Design review: a nanobody against a transcriptional regulator from Devosiaceae

The target is a transcriptional regulator from Devosiaceae, and the sequence used here may be only one domain of it: MTPDFTPPELDQLLHQPTRTRIVAYLAARQEASFSELKRVLQLSDGNLKSHLQKLENAAYLQSHQLGGDGRPQSIYRLSKKGHAALVDYVKQLQVLMPTADLASEQHLSRPLAPKPTN

The binder is a nanobody, numbered sequentially along the chain shown rather than by an antibody scheme, and its starting sequence is: QVQLQESGGGLVQAGGSLRLSCAASGQTFSIDRMGWFRQAPGKEREFVALISLGIGRTYYADSVQGRFTISRDNAETTVYLQMNSLKPEDTAVYYCAANEEDEWGRGSEFSYWGQGTQVTVSS

Here is the predicted structure of the unmutated complex.
């Protein structure tokens, strides 16, 4: 027996709403501070810090700590690896979409037959 | 090698304004970020403002947000710190600092520092 379609595995790190939003924001803005990410994503310090740590541990992010006693602020950007992972993640999501549904939606731009007027 | 030279410090009354300048010279083509730090007597040096030269993005410490503005001169590698609504708490030696592109992920250390310029805000 030959196997049927096997859905691709998704990047476990990126398949989390907050981490997806962090990575997408950095891809669009090139870099951002902790404070900017916190404001945009409306997260607590601890929650944001936890997600950033996971991304940084996987080498998806790079940071530059601005220093200062007591309250260091960091600036973050995607690494080359992180950017490639986002692109791959998007491709994997596209594979999950039924091709027939996408084709049907594309046909919405075609002229429809005139409605019968009684 | 890159050299940084600050200017524009001085004595000013509370509520007043000053503009600091930092000119970079030498092999400046690889400089990616420039910024300002300050150190008050008896305190550790603290971040004030930073500009990413390539993309023009600016960052500020909470204590100066809305009062200080960092900007750049594209013709030369020079950055400015416009300091408005100055308070006695802003009294410090202000240092210019710069980093190169390949220094991401190397902690808080900046590779290039100026000598500092004194800003004194009297009440």
């Amino acid at each position: 027996m030959t196997p049927d379609f096997t859905p691709p595995e998704l990047d476990q790190l990126l398949h989390q709403p907050t981490r997806t939003r962090i990575v997408a924001y950095l891809a669009a803005r090139q870099e951002a501070s902790f404070s900017e990410l916190k404001r945009v994503l409306q997260l607590s310090d601890g929650n944001l810090k936890s997600h950033l740590q996971k991304l940084e541990n996987a080498a998806y992010l790079q940071s530059h700590q601005l220093g200062g006693d007591g309250r260091p602020q960091s600036i973050y950007r995607l690494s080359k690896k992180g950017h490639a992972a986002l692109v791959d993640y998007v491709k994997q999501l596209q594979v999950l979409m039924p091709t027939a549904d996408l084709a049907s939606e594309q046909h919405l731009s075609r002229p429809l037959a005139p409605k019968p007027t009684n | 090698q890159v050299q940084l030279q600050e200017s524009g410090g001085g004595l000013v009354q509370a509520g007043g304004s000053l503009r600091l300048s930092c000119a970079a010279s030498g092999q400046t083509f690889s400089i990616d970020r420039m910024g300002w730090f300050r150190q008050a007597p008896g305190k550790e040096r603290e971040f004030v403002a930073l500009i990413s030269l390539g993309i023009g993005r600016t960052y500020y410490a909470d204590s100066v947000q809305g009062r200080f503005t960092i900007s750049r001169d594209n013709a030369e590698t020079t950055v400015y710190l416009q300091m408005n609504s100055l308070k006695p708490e802003d009294t410090a030696v202000y240092y210019c600092a710069a980093n190169e592109e390949d220094e991401w992920g190397r902690g808080s250390e900046f590779s290039y520092w100026g000598q500092g310029t004194q800003v004194t805000v009297s009440s």

Every structure and every outcome described here was computed, not measured in a laboratory.

The first trial paired R57K in CDR2 with D102E in CDR3. Together the two mutations were expected to help binding, and both were carried forward into the working design. In the starting design, the binder's R57 formed a salt bridge with the target's E36 and hydrogen-bonded to the backbone of the target's E31, but it also sat close to the target's R29, another positive charge. K57 kept both favorable contacts, and the close approach to R29 was no longer seen. Easing that repulsion may have contributed. Residue 102 had no steady contact with the target before or after, so its share is unknown.

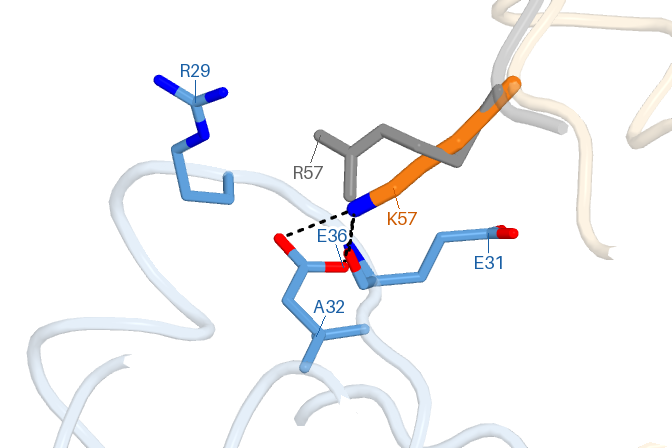
Close-up of R57K, with the old side chain in gray, the new one in orange and the target's R29, E31, A32 and E36 in blue. Only one of the repeated predictions is pictured each time, with dashes for its possible hydrogen bonds; some don't hold up in repeat predictions, and the text doesn't count them.

The second trial combined Y59W in CDR2 with F110L in CDR3. The predicted effect was strongly negative, so the working design stayed as it was. Y59 had hydrogen-bonded to the target's E31 while resting against E31, S33 and I75; W59 kept the packing but lost the hydrogen bond. F110 had lain against the target's H64 and L66, and L110 made no steady contact. The binder's R33 also lost its hydrogen bond to H64, and D32 came close to E31, which is also negative. New contacts from L50 to L66 and from W104 to E31 did not make up for this. Losing the aromatic ring at 110 probably mattered, but the trial cannot separate the two mutations.

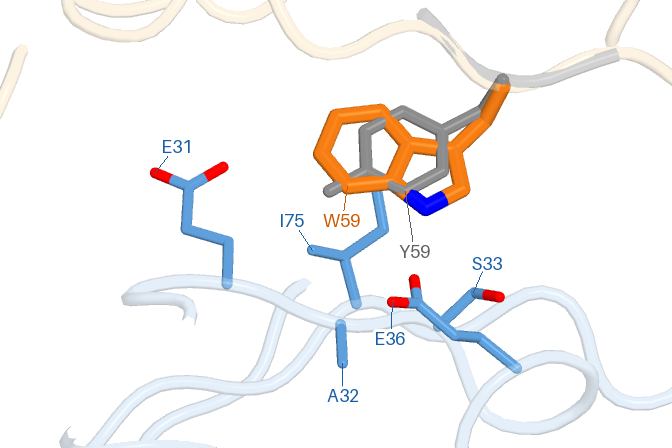
Close-up of Y59W, with the target's E31, A32, S33, E36 and I75.

Next came K57Y in CDR2 with N99G and S108L in CDR3. This set was predicted to impair binding severely and was dropped; the model did not settle on a reliable placement for the variant, so its new contacts cannot be read. At stake were K57's salt bridge with E36 and its hydrogen bond to the E31 backbone, N99's hydrogen bond to and packing against H64, and S108's contact with the target's Q65. Tyrosine carries no positive charge to pair with E36, which is one plausible reason among three simultaneous mutations.

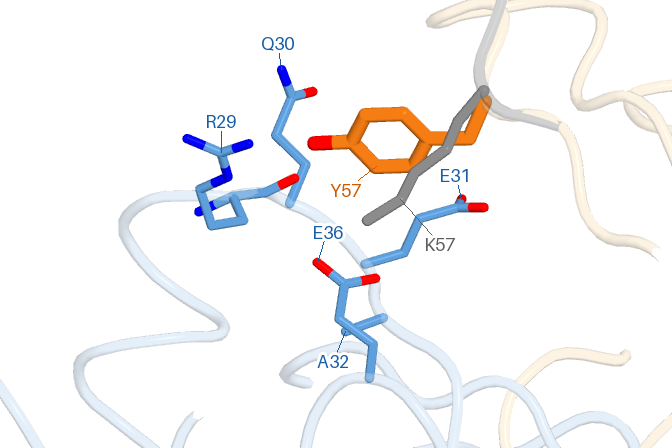
Close-up of K57Y, with the variant laid onto the earlier design's pose and the target's R29, Q30, E31, A32 and E36 shown.

I55D in CDR2 and G105L in CDR3 were tried together in the fourth trial. Predicted binding was far weaker, again without a dependable pose, and neither mutation was kept. I55 had rested on the target's Q30 and E31, and G105 had paired backbone to backbone with the target's S63. Aspartate would place a negative charge beside E31, a likely source of repulsion, though the part played by G105L cannot be told apart.

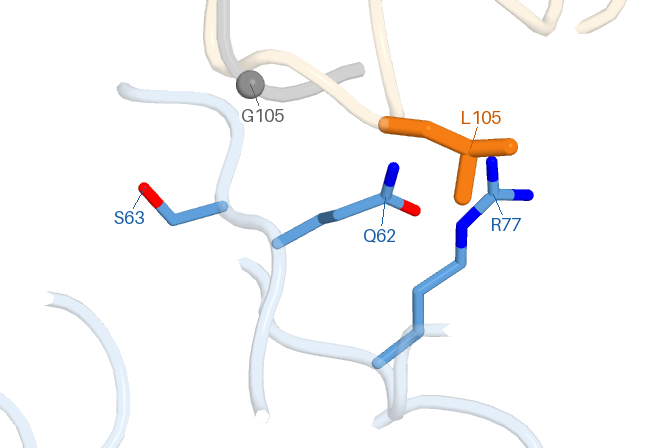
Close-up of G105L, with the variant laid onto the earlier design's pose and the target's Q62, S63 and R77 shown.

The fifth trial tested Y59R in CDR2 with N99L in CDR3. The pair was predicted to improve binding, and both entered the working design. R59 exchanged tyrosine's hydrogen bond for salt bridges with the target's E31 and E36, while still lying against I75. L99 lost the hydrogen bond to H64 but kept its packing there. Elsewhere, R33 gained a salt bridge with E31, and R106 gained contact with the target's E56 and a hydrogen bond to N57; S52 lost its hydrogen bond to E31, and W104 its contact with Y76. The added charge pairing may have helped, but the two mutations were not tested apart.

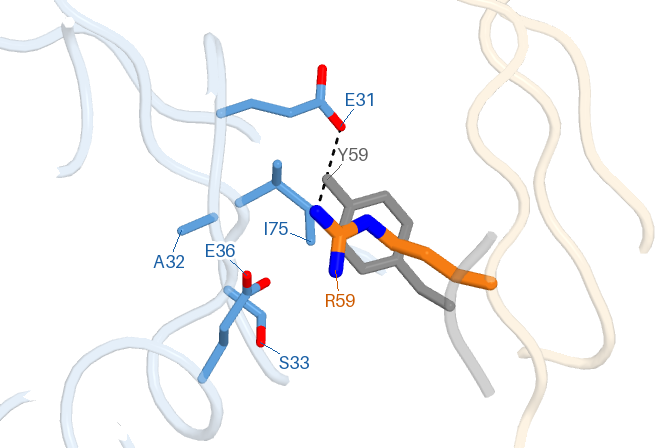
Close-up of Y59R, with the target's E31, A32, S33, E36 and I75.

I55N and R59Y, both in CDR2, made up the sixth trial. They were expected to hurt binding, and the working design did not change. N55 replaced isoleucine's packing on Q30 and E31 with hydrogen bonds to the same two residues. Y59 gave up the salt bridges to E31 and E36 and recovered its hydrogen bond to E31 and its packing against E31, S33 and I75. The backbones of G105 and G107 gained hydrogen bonds to H64. Against that, R33 lost its contacts with H64 and moved near the target's R77, a like charge, and R106 no longer lay against E56. The shift of R33 may explain some of the loss.

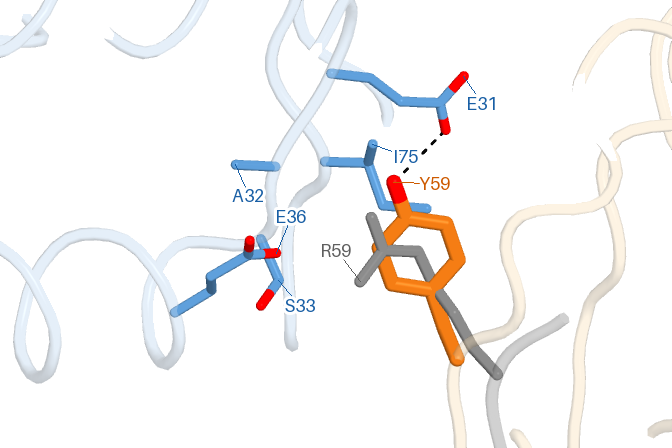
Close-up of R59Y, with the target's E31, A32, S33, E36 and I75.

In the seventh trial, F29S in CDR1 was joined to R106S in CDR3. A large drop in binding was predicted, and both mutations were set aside. Residue 29 had no steady contact in either form. R106 had formed a salt bridge with E56, packed against it and hydrogen-bonded to N57; S106 kept only a hydrogen bond to E56. R59 gained contact with the target's A32. Serine cannot replace the lost charge pairing, but the contacts alone do not show why the fall was so large.

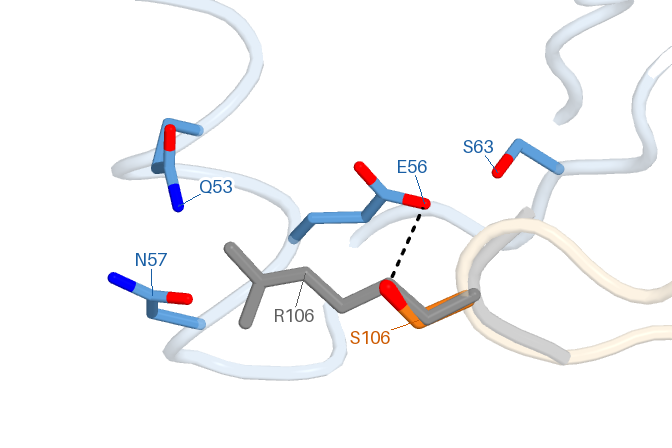
Close-up of R106S, with the target's Q53, E56, N57 and S63.

E101K and S108R, both in CDR3, followed. Predicted binding was much weaker, no trustworthy pose emerged, and the working design stood. E101 had formed a salt bridge with the target's R77, while S108 had paired through its backbone with S63 and Q65 and rested against H64. Lysine would turn the attraction to R77 into repulsion, a likely part of the problem, though S108R may share the blame.

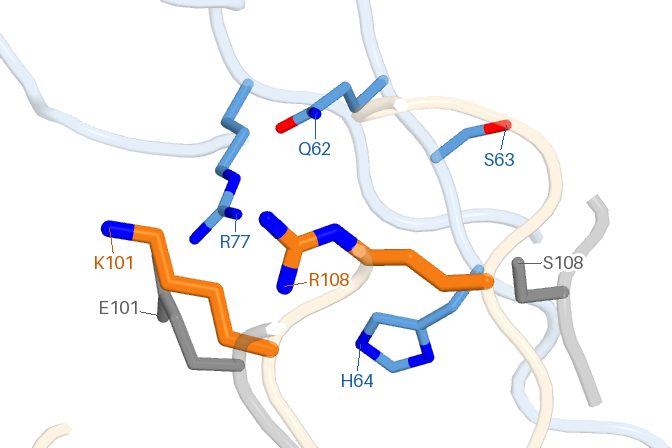
Close-up of S108R and E101K, with the variant laid onto the earlier design's pose and the target's Q62, S63, H64 and R77 shown.

The ninth trial brought together F29S in CDR1, R59Y in CDR2 and R106S in CDR3. The predicted effect was positive, and all three were carried forward. Y59 again hydrogen-bonded to E31 and lay against S33 and I75, in place of arginine's salt bridges. S106 made only marginal contact with E56 and S63, S29 made none that was steady, and W104 regained its contact with Y76. The seventh trial had the same mutations except R59Y, so with S29 and S106 present, tyrosine at 59 is predicted to be much better than arginine. The contacts do not fully explain that dependence.

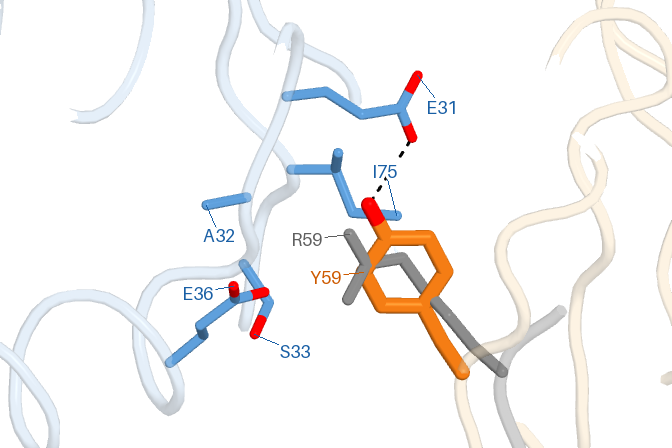
Close-up of R59Y, with the target's E31, A32, S33, E36 and I75.

Trial ten combined Y59W in CDR2 with G105L and S108T in CDR3. It was predicted to be far worse than the working design, with no reliable pose, and nothing was kept. The residues replaced were Y59, with its contacts to E31, S33 and I75; G105, paired by backbone with S63; and S108, paired by backbone with S63 and Q65 and resting on H64. Leucine's bulk may disturb the close pairing at 105, but three mutations at once leave the cause open.

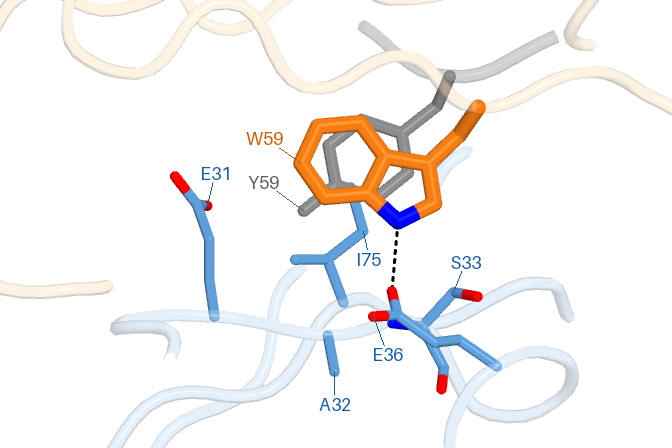
Close-up of Y59W, with the target's E31, A32, S33, E36 and I75.

S30G in CDR1 and I55N in CDR2 were then tested. Predicted binding was essentially unchanged, so the working design was retained. Residue 30 had no steady contact either way. N55 again exchanged packing on Q30 and E31 for hydrogen bonds to them; Y59 gained contact with E31, and W104 lost its contact with Y76. These small gains and losses may simply have balanced.

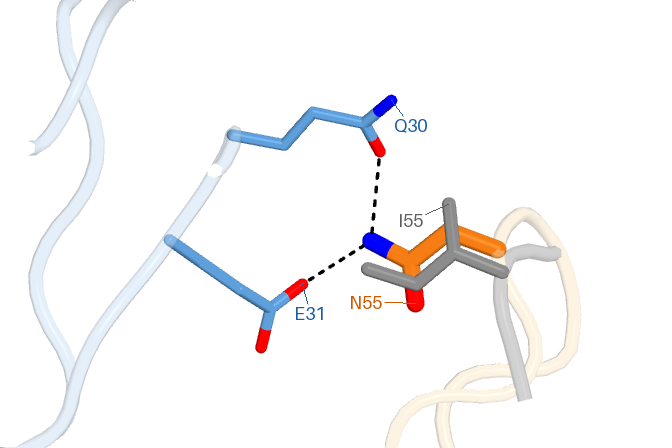
Close-up of I55N, with the target's Q30 and E31.

The twelfth trial set I55N in CDR2 beside E103D in CDR3. The pair was expected to weaken binding and was not adopted. N55 made the same exchange as before, Y59 again gained E31, and W104 again lost Y76. This time G107 also lost its backbone hydrogen bonding with S63, which may account for the poorer result. Residue 103 had no steady contact before or after, so its role is unclear.

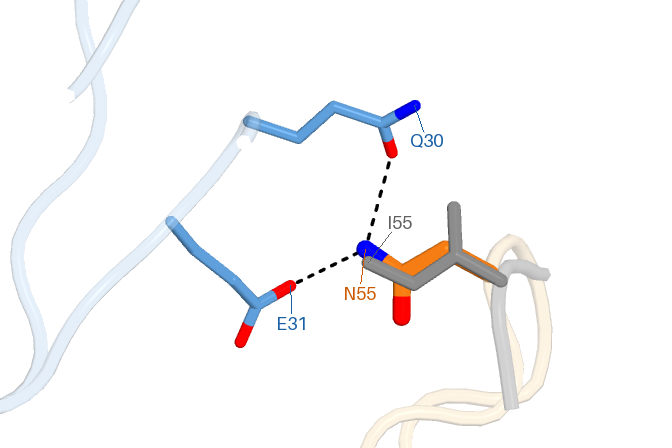
Close-up of I55N, with the target's Q30 and E31.

S106D and S108Y, both in CDR3, came next. Binding was predicted to suffer badly, and the working design remained. D106 lost even the slight contact S106 had made with E56 and S63. Y108 gave up the backbone pairing with S63 and Q65 and touched H64 and Q65 only lightly. R33 lost its hydrogen bond to H64, and G107 its backbone bonds to S63. The much larger side chain at 108 may have disrupted this stretch, although S106D was changed alongside it.

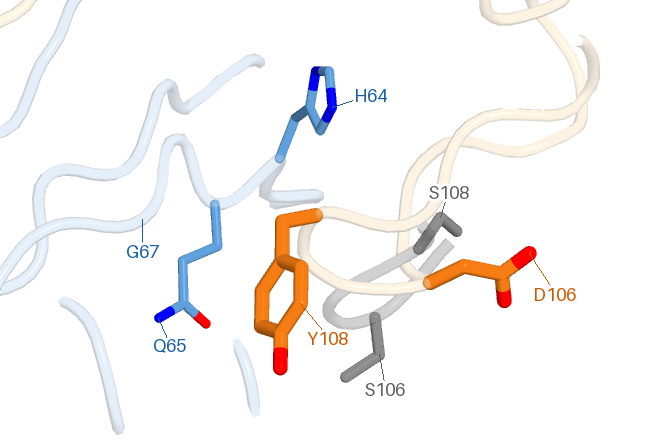
Close-up of S108Y and S106D, with the old binder laid onto the new pose and the target's H64, Q65 and G67 shown.

Trial fourteen changed S106A and F110I in CDR3. The predicted effect was strongly negative, and neither mutation was taken up. A106 kept the same slight contact with E56 and S63, but I110 lost the packing that F110 had made on H64. G107 lost backbone hydrogen bonds to S63 and Q65. Y59 gained contact with E31, and the binder's D62 formed a salt bridge with the target's R71. The loss of an aromatic ring beside H64 is the likelier cause, given how little changed at 106.

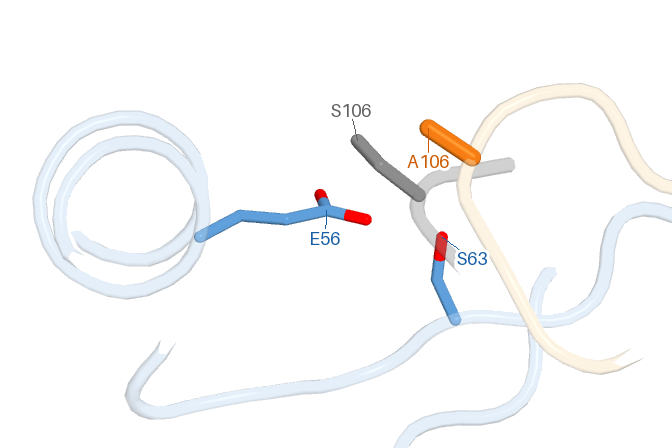
Close-up of S106A, with the target's E56 and S63.

K57N in CDR2 was paired with W104Y in CDR3 in the fifteenth trial. Predicted binding was far weaker, and the working design was left alone. N57 lost the salt bridge with E36 and made only slight contact with E31. W104 had covered Q62, S63, H64, I75, Y76 and R77; Y104 only grazed Q62. The whole binder shifted: E101 lost its salt bridge with R77, G105 its pairing with S63, and R33 its packing on H64, while R33 came near R77. D32 gained a salt bridge with R77, and L50 gained contact with L66. Tyrosine's smaller aromatic surface probably covers this patch less well, though K57N also removed a useful charge.

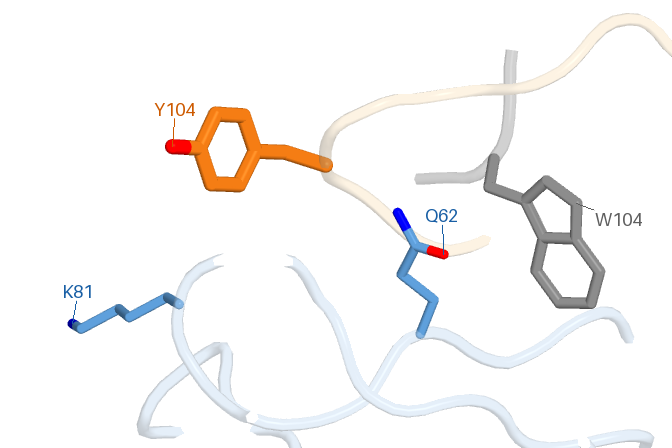
Close-up of W104Y, with the old binder laid onto the new pose and the target's Q62 and K81 shown.

The best design overall is therefore the one from the ninth trial, which carries F29S, R57K, N99L, D102E and R106S relative to the start and is predicted to bind far better than it. Its sequence is: QVQLQESGGGLVQAGGSLRLSCAASGQTSSIDRMGWFRQAPGKEREFVALISLGIGKTYYADSVQGRFTISRDNAETTVYLQMNSLKPEDTAVYYCAALEEEEWGSGSEFSYWGQGTQVTVSS

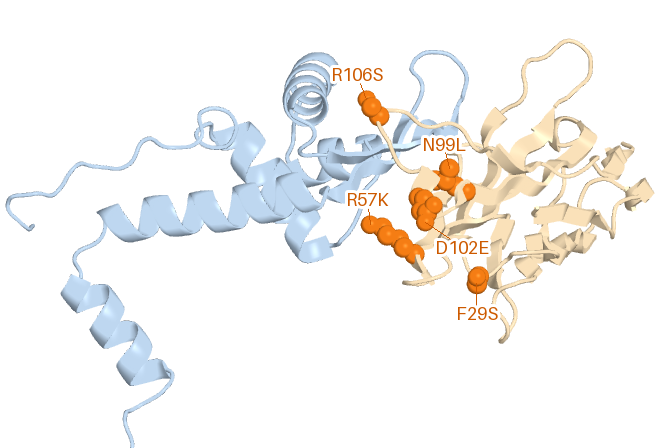
The whole final complex, with the target in pale blue, the binder in pale orange and the side chains that differ from the start as orange spheres.

The predictions favor a binder that matches this target's mix of acidic, polar and aromatic surface. At 57, they favor a positive side chain facing E36, with lysine in the best design; the uncharged Y57 and N57 both appeared in failing combinations. At 59, tyrosine, touching E31, S33 and I75, is the best-supported choice beside S29 and S106. Arginine was part of an earlier gain but did much worse in that setting, and tryptophan fell short twice, each time with other mutations. At 55, isoleucine remains the safer choice: asparagine ranged from neutral to worse, and aspartate failed alongside G105L.

In CDR3, the broad aromatic face of W104 appears central, covering residues from Q62 to H64 and I75 to R77. A negative residue at 101 suits R77, F110 suits H64, and L99 can also rest on H64. Glycine at 105 and serine at 108 are favored where the loop pairs by backbone with S63 and Q65; every larger replacement tried there was predicted to do badly, though always in company with other mutations. Position 106 tolerates a small serine when Y59 is present. What to avoid, on this evidence, is negative charge near E31, positive charge near R77, bulk along the backbone pairing, and the loss of aromatic rings at 104 and 110.